Substitutions in an antibody Fv against a rubredoxin-like domain-containing protein

The starting design is an antibody Fv that sits on a largely acidic, loop-rich surface of its target, a rubredoxin-like domain-containing protein. All structures and binding effects described here are computed predictions, not measurements.

Target sequence: MSFPLDLDGFLRRECPHCEQEFKWHHGKTEEAPQDFVYPDVHWCPLCGQSAAIDQWWTPTQLDYQRAVVVGPLMDQVADELFSGISDSKNFKVTRASSRREVPDPLVEPDDMIIVEPPCHPWEPVKVDDDAKAPYFCLICGASFTV

Starting design: VH: QVQLQESGPGLVKPSETLSLTCTVSGFSLTSQHTHWVRQAPGKGLEWLGVISRYGNKHYNTPFTSRLTISVDTSKNQFSLKLSSVTAADTAVYYCARSEHSAFAHWGQGTLVTVSS VL: EIVLTQSPDFQSVTPKEKVTITCRASQSVSKFLHWYQQKPDQSPKLLIKHISTLLSGIPSRFSGSGSGTDFTLTINSLEAEDAATYYCQQTLSYPYTFGQGTKLEIK

The predicted pose of the binder on its target:
């Protein structure tokens, strides 16, 4: 399962602390130093607070993941279990036959501006143009302006 | 403020390659991608494609085999090449810059006529 | 591909009257719907972004409304200089698309 990226390969994120949206680049940029290693936390570019890498999903992304991945997987598991049970009971078991309708693929509009931290310029983020400075480096949390 | 100017030959022969350059000057923190749009005489606007300052691009479906959009960041120039042209490619060609996806800045346009 | 259909294609209007132009999308475009004005021999000019946000320097007689698939550009008191062709555009997803245009003329 992958979520859509914008034209430059940026992934939409939501800060678990301030709930503001921004984007970070999916994977290393080509400008990254060869010895660069991602930290185990990221800092919010807008509020400067940190969280583990897996805590930045938007509600829309989580809802889509449930509709597309979790739902069909649970249907498949139920099908396997149901088939075994129905053979042993000498009764007609009718499962709910409707499966979840697959939602349309998400899209990621090109709606944000790039800001580059001076300390880690190979890890820019995209923010809304009305976001107020100072910004914070995704990688180290240092504040900066543009 | 961002300003754009298209340049290139105004006349191209059929089957040849149409080649245009968009020179961008000025600065805006909110100006993002360069787009190419064309307009045949008396017709509507047709989006051709987009390129970022990093060279990432997307072409409109009918043009994927004939269109090349590129950037030369040292000259702040964006180029369009459209191969194998016909009379149907006669149009005014615009470059534009987006802000929050809307096209906030447009060049003045350049007419390209495809004729023998 | 998201198709935008404008209505009407053409309208002849008396000055000072209210003008309404509609744009219907073949699927939801969220807020990514914009309006442009193009006068003869000129480049398009962005009037309204994201349904209803009026650009700086655009007269307040212009307004936009709508949601999802149905959008409207309104000119509350038409002026002679508003004679032009108007286009809607979606930028939710590639390929970006424009409506076919609505030409306004002064009676």
């Amino acid at each position: 399962m992958s979520f859509p990226l914008d034209l430059d390969g940026f992934l939409r994120r939501e800060c678990p602390h301030c709930e503001q949206e921004f984007k970070w680049h999916h994977g290393k940029t080509e400008e990254a130093p060869q010895d660069f290693v991602y930290p185990d936390v990221h800092w919010c570019p807008l509020c400067g607070q940190s969280a583990a890498i897996d805590q930045w999903w938007t509600p829309t992304q989580l809802d889509y993941q449930r509709a597309v991945v979790v739902g069909p997987l649970m249907d498949q598991v139920a099908d396997e279990l149901f088939s075994g049970i129905s053979d042993s009971k000498n009764f007609k078991v009718t499962r709910a036959s409707s499966r979840r309708e697959v939602p349309d693929p998400l899209v990621e509009p090109d709606d944000m501006i790039i800001v580059e931290p001076p300390c880690h310029p190979w890890e820019p983020v995209k923010v809304d143009d009305d976001a107020k400075a100072p910004y914070f480096c995704l990688i180290c949390g240092a504040s900066f302006t543009v | 403020q961002v300003q754009l100017q298209e340049s290139g030959p105004g006349l191209v022969k059929p089957s040849e390659t149409l080649s245009l350059t968009c020179t961008v000057s000025g600065f805006s923190l909110t100006s993002q991608h360069t787009h190419w749009v064309r307009q045949a005489p008396g017709k509507g606007l047709e989006w051709l494609g987009v390129i970022s300052r990093y060279g990432n691009k997307h072409y409109n479906t009918p043009f994927t085999s004939r269109l090349t959009i590129s950037v030369d960041t040292s000259k702040n120039q964006f180029s369009l090449k459209l191969s194998s042209v016909t009379a149907a490619d006669t149009a005014v060609y615009y470059c534009a810059r987006s802000e929050h996806s809307a096209f906030a800045h447009w060049g003045q346009g350049t007419l390209v006529t495809v004729s023998s | 591909e998201i198709v935008l259909t404008q209505s009407p294609d053409f309208q002849s209007v008396t000055p000072k009257e209210k003008v309404t132009i509609t744009c219907r999308a073949s699927q939801s475009v969220s807020k990514f719907l914009h309006w442009y004005q193009q006068k003869p021999d000129q480049s398009p000019k962005l009037l309204i972004k994201h349904i209803s946000t009026l650009l700086s320097g655009i007269p307040s007689r212009f307004s936009g409304s709508g949601s999802g698939t149905d959008f409207t550009l309104t000119i509350n008191s038409l002026e002679a200089e508003d004679a032009a062709t108007y286009y809607c555009q979606q930028t939710l997803s590639y390929p970006y698309t424009f409506g076919q245009g609505t030409k306004l003329e002064i009676k």

Numbering runs sequentially along each chain rather than by an antibody scheme. Binder residues are marked VH or VL; all others belong to the target.

VH His33, VH Val50, VH Asn56 and VL Tyr94 surround target Leu7, while VH Ser52 and VH Asn56 hydrogen-bond to Asp8. CDR-H3 reaches Asp110, Asp111 and Asp129, CDR-H1 lies against Ile113, and the VL loops cover Val107 and Pro109.

What happens with VH Ser101Arg + VL Tyr94Leu, in CDR-H3 and CDR-L3?

Prediction: The pair is predicted to be very harmful, and the mutant cannot be placed reliably on the target. In the parent sequence, VH Ser101 bonds backbone to backbone with Asp110, and VL Tyr94 also hydrogen-bonds to that residue. Leucine cannot supply the tyrosine's bond and arginine may be too large, so either could be responsible.

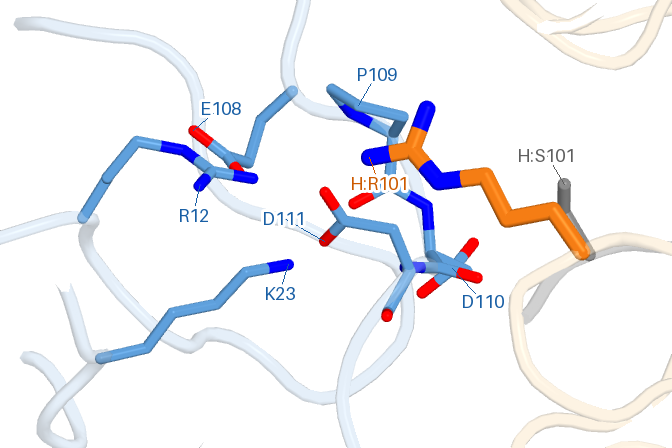
VH Ser101Arg overlaid on the parent pose near target Asp110 and Asp111, with the old side chain gray, the new one orange and target residues blue. Throughout, dashed lines are the polar contacts of just the one model drawn; only those that persist from model to model count as bonds in the text.

How does VH Gln32Trp + VH His100Tyr fare, with larger rings in CDR-H1 and CDR-H3?

Prediction: This mutant is predicted to be harmful to binding. The old residues bond to the backbones of Met112 and Asp111, and to Asp129. Now the Fv sits differently, with the tryptophan against Pro59 and the tyrosine bonding to Gln20 and Glu21, which suggests that the original site accommodates the pair poorly.

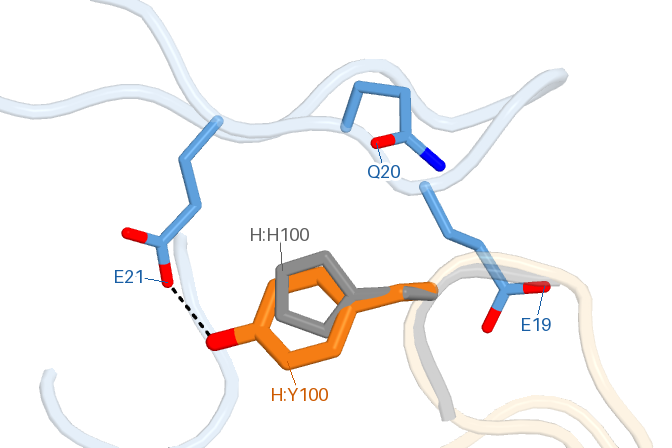
VH His100Tyr near target Gln20 and Glu21, with the old binder overlaid on the new pose.

What about VH Gln32Phe + VH Ser52Lys, in CDR-H1 and CDR-H2?

Prediction: A strongly harmful effect is predicted, with no dependable binding geometry. Phenylalanine cannot reproduce the glutamine's hydrogen bond to the Met112 backbone. Lysine complements Asp8 in charge, but may be too long for the space from which serine bonds to it.

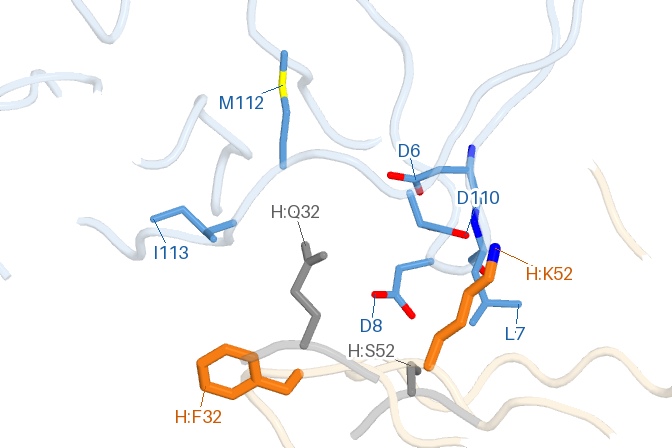
VH Gln32Phe + VH Ser52Lys overlaid on the parent pose near target Asp8, Met112 and Ile113.

What follows from VH Ser52Gly + VL Phe32Tyr, in CDR-H2 and CDR-L1?

Prediction: Together they are predicted to be helpful, and both enter the parent sequence. VL Tyr32 keeps the ring against Pro109 and Asp111 and adds a hydrogen bond to Asp111. VH Gly52 gives up the serine's bond to Asp8, and VH Asn56 loses its own, but VH His33 and the VH Arg53 backbone take over. VH Arg53 also meets Ile114, while VH Thr30 leaves Asp129 and VH Gln32 loses its Met112 bond. The gain could come from the new hydroxyl, the rearrangement or both.

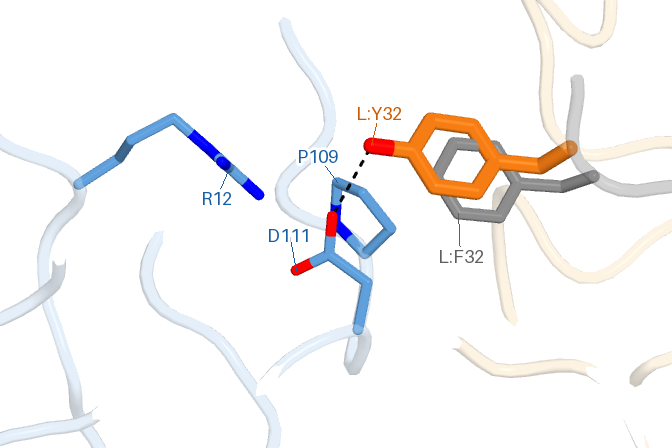
VL Phe32Tyr beside target Pro109 and Asp111.

What does VH Glu99Val + VH His100Gly do within CDR-H3?

Prediction: This pair is predicted to be helpful and is carried forward. Glutamate holds a negative charge near Asp129, whereas valine rests against it uncharged. Glycine surrenders the histidine's bonds, which in this parent reach Asp128, Asp129 and Asp130. Relief of repulsion plausibly outweighs that loss, although neither substitution is tested alone.

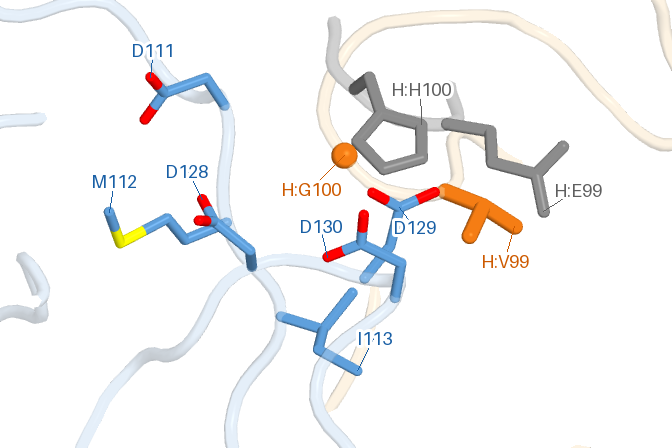
VH Glu99Val + VH His100Gly beside target Asp128, Asp129 and Asp130.

How about VH Ser98Ala + VL Tyr94His, in the two CDR3 loops?

Prediction: These are predicted to be harmless but bring no gain, so the parent sequence stands. Neither residue at VH 98 has a lasting target contact. Histidine preserves the tyrosine's hydrogen bond to Asp110 and leans on Leu7, so another polar ring appears to serve.

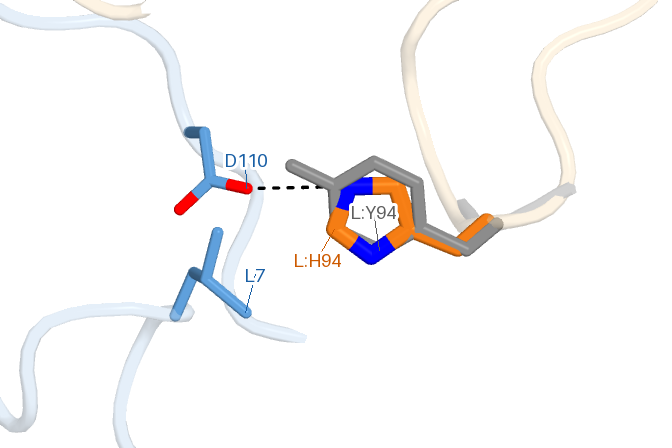
VL Tyr94His with target Leu7 and Asp110.

What if CDR-H1 and CDR-H3 take smaller residues, with VH His33Asn + VH Ser101Gly?

Prediction: The change is predicted to be harmless, and the parent is retained. Asparagine loses the histidine's bond to Asp8 and its packing against Leu7 and Asp110, while glycine only grazes the serine's partner, Asp111. VL Tyr94 gains contact with Leu7, which may compensate.

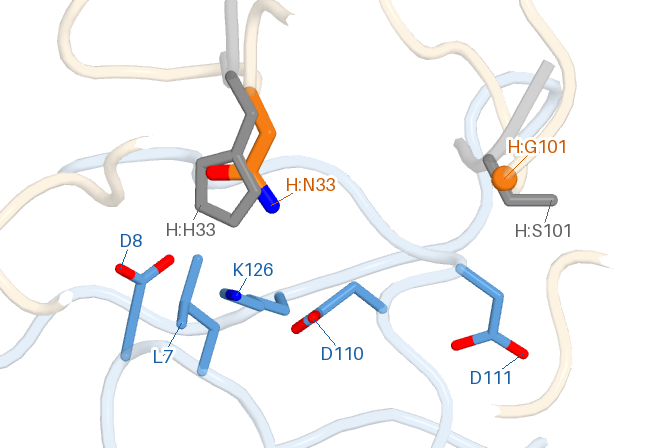
VH His33Asn + VH Ser101Gly near target Leu7, Asp8, Asp110 and Asp111.

Where does VH Val50Asp + VH Gly100His, in CDR-H2 and CDR-H3, lead?

Prediction: It is predicted to be severely harmful, leaving no trustworthy model of the complex. Valine offers Leu7 a nonpolar surface, while aspartate would put a charge there, close to acidic Asp8. Histidine replaces a glycine with little contact, but earlier designs dock with it, so suspicion falls mainly on the aspartate.

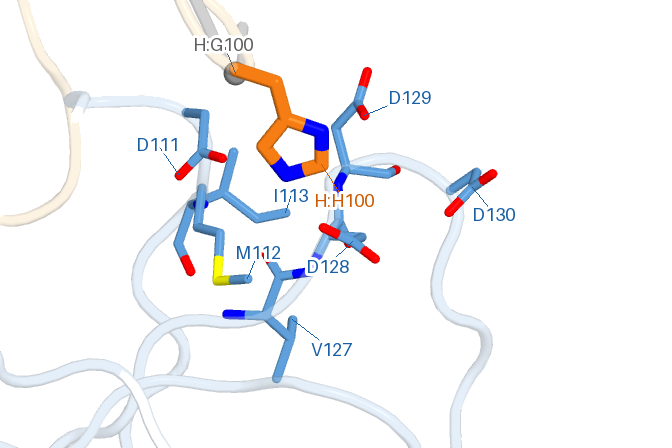
VH Gly100His overlaid on the parent pose near target Asp111 and Asp129.

What comes of VH Gly100Lys + VL Tyr32Trp, in CDR-H3 and CDR-L1?

Prediction: The combination is predicted to be harmful. Lysine reaches beyond glycine to form a salt bridge with Asp130, but the framework's VL Lys49 loses its bridge to Asp129. Tryptophan still covers Pro109 and Asp111, without the tyrosine's hydrogen bond. The new charge pair apparently fails to repay these losses.

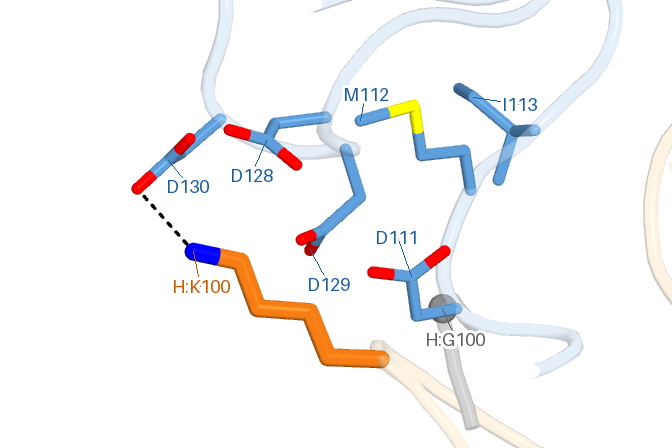
VH Gly100Lys beside target Asp129 and Asp130.

And VH Ser31Lys + VH Ser101Gly, in CDR-H1 and CDR-H3?

Prediction: This mutant is predicted to be harmless, and is not adopted. Where serine hardly reaches the target, VH Lys31 lies against Ile114 and Glu116 and pairs its backbone with that of Ile114. Glycine again loosens the contact with Asp111. The effects may cancel, or both may be small.

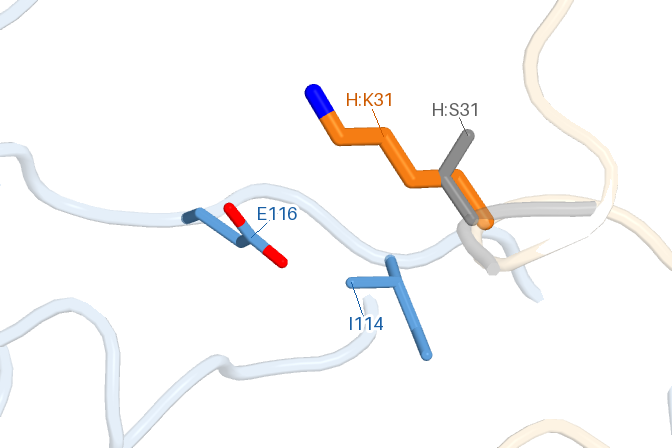
VH Ser31Lys beside target Ile114 and Glu116.

What happens when VH Arg53Gln + VH Asn56Arg moves an arginine along CDR-H2?

Prediction: The move is predicted to be harmless, leaving the parent in place. Glutamine forfeits salt bridges to Glu31 and Glu116 but keeps the backbone bond to Asp8 and the Ile114 contact. VH Arg56 stays against Leu7 and bonds to the backbone of Asp8 instead of Leu7. Those salt bridges seem dispensable, at least in this pairing.

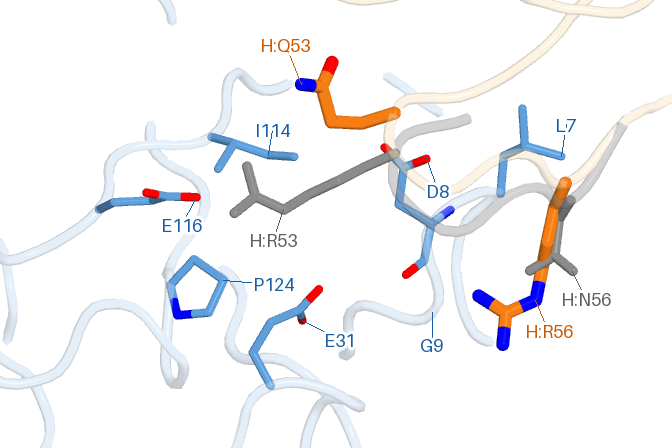
VH Arg53Gln + VH Asn56Arg among target Leu7, Asp8, Glu31, Ile114 and Glu116.

How do CDR-H1 and CDR-H3 respond to VH His33Thr + VH Gly100Asn?

Prediction: The predicted effect is neutral, and the parent stays. Threonine drops the histidine's contacts with Leu7, Asp8 and Asp110. Asparagine adds hydrogen bonds to Asp129 that glycine lacks, while VL Lys49 loses its salt bridge there, so gains and losses may balance.

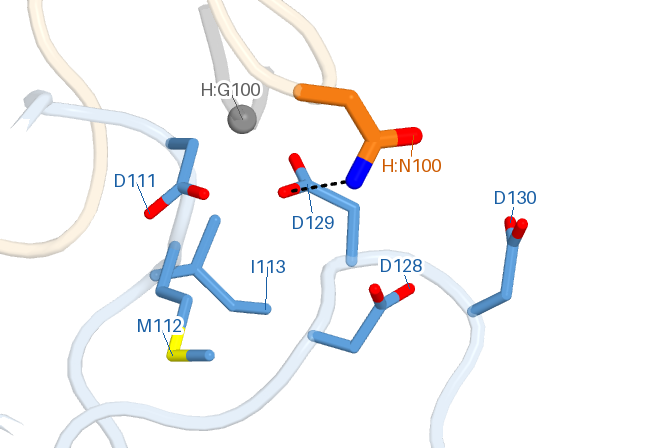
VH Gly100Asn near target Asp111 and Asp129.

What should we expect from VH Ser101Asp + VL Tyr94His, in the CDR3 loops?

Prediction: The pair is predicted to be harmless, without displacing the parent. Histidine again keeps the bond to Asp110, and aspartate rests against Asp111 as serine does. The contacts do not explain why a like charge is tolerated here.

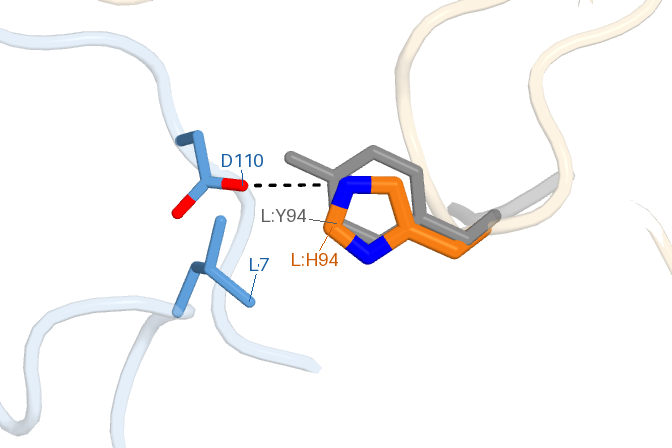
VL Tyr94His beside target Leu7 and Asp110.

What does VH Val99Asn + VL Leu92Val do in those same loops?

Prediction: It is predicted to be harmless, and the parent is unchanged. Asparagine keeps the valine's contact with Asp129 and adds a hydrogen bond, while either residue at VL 92 merely brushes Val107 and Pro109. Avoiding negative charge at VH 99 may therefore matter more than being hydrophobic.

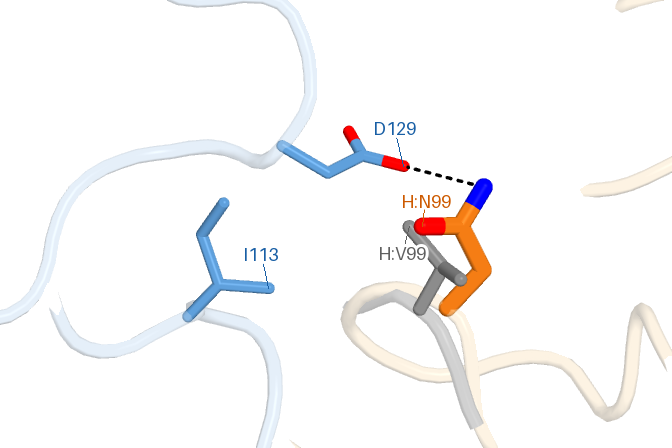
VH Val99Asn beside target Ile113 and Asp129.

What about adding positive charges to CDR-H2 and CDR-H3 with VH Tyr54Lys + VH Ser101Arg?

Prediction: They are predicted to be very harmful, and no credible placement emerges. Lysine removes a ring that lies across Asp8, His25 and Thr29, and arginine replaces a small residue against Asp111. Both mutants containing VH Arg101 fare badly whereas glycine and aspartate are tolerated, which suggests crowding, though the arginine is never tested alone.

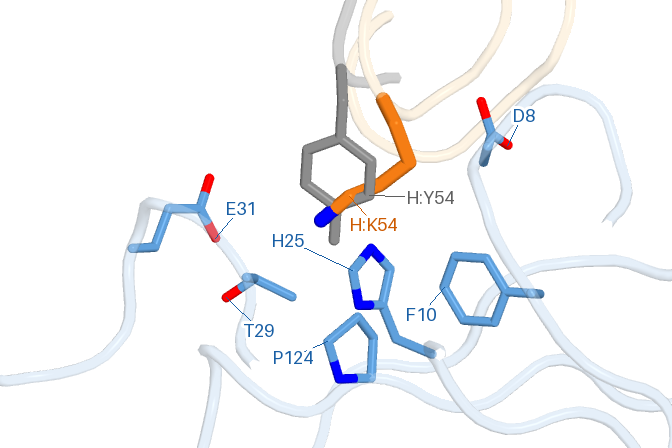
VH Tyr54Lys overlaid on the parent pose near target Asp8, His25 and Thr29.

The best design overall carries VH Ser52Gly + VH Glu99Val + VH His100Gly + VL Phe32Tyr. It is predicted to bind far better than the starting design, and its interface is modelled with confidence.

Final design: VH: QVQLQESGPGLVKPSETLSLTCTVSGFSLTSQHTHWVRQAPGKGLEWLGVIGRYGNKHYNTPFTSRLTISVDTSKNQFSLKLSSVTAADTAVYYCARSVGSAFAHWGQGTLVTVSS VL: EIVLTQSPDFQSVTPKEKVTITCRASQSVSKYLHWYQQKPDQSPKLLIKHISTLLSGIPSRFSGSGSGTDFTLTINSLEAEDAATYYCQQTLSYPYTFGQGTKLEIK

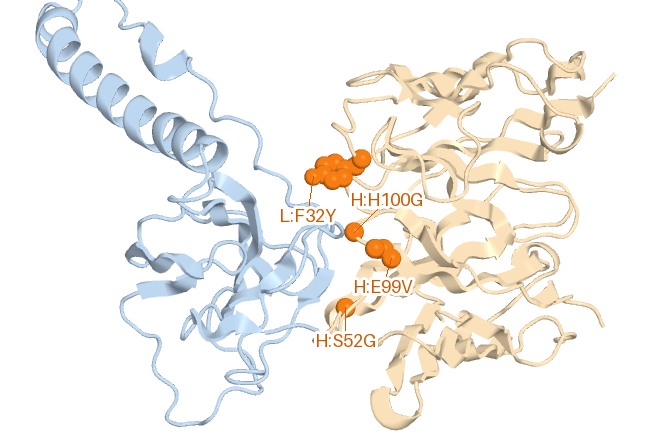
The whole final complex, with the target pale blue, the binder pale orange and side chains that differ from the start as orange spheres.

What, then, does this target want? Around Leu7 and Asp8, the predictions favor nonpolar VH Val50, tiny VH Gly52 and aromatic VH Tyr54, with more freedom at the contacting positions VH 33, VH 53 and VH 56. Along Pro109 to Asp111, they favor rings that hydrogen-bond to the aspartates: tyrosine at VL 32, and tyrosine or histidine at VL 94. Near Asp129 they favor an uncharged VH 99 and a compact VH 100, with VL Lys49 supplying a salt bridge in the best design.

Because the substitutions come in pairs, the cautions are inferences: avoid negative charge at VH 50 and VH 99, long basic side chains at VH 52, VH 54 and VH 101, and bulky rings at VH 32. Acidic as this surface is, no mutant that introduces lysine or arginine improves predicted binding, so fit appears to count for more than added positive charge.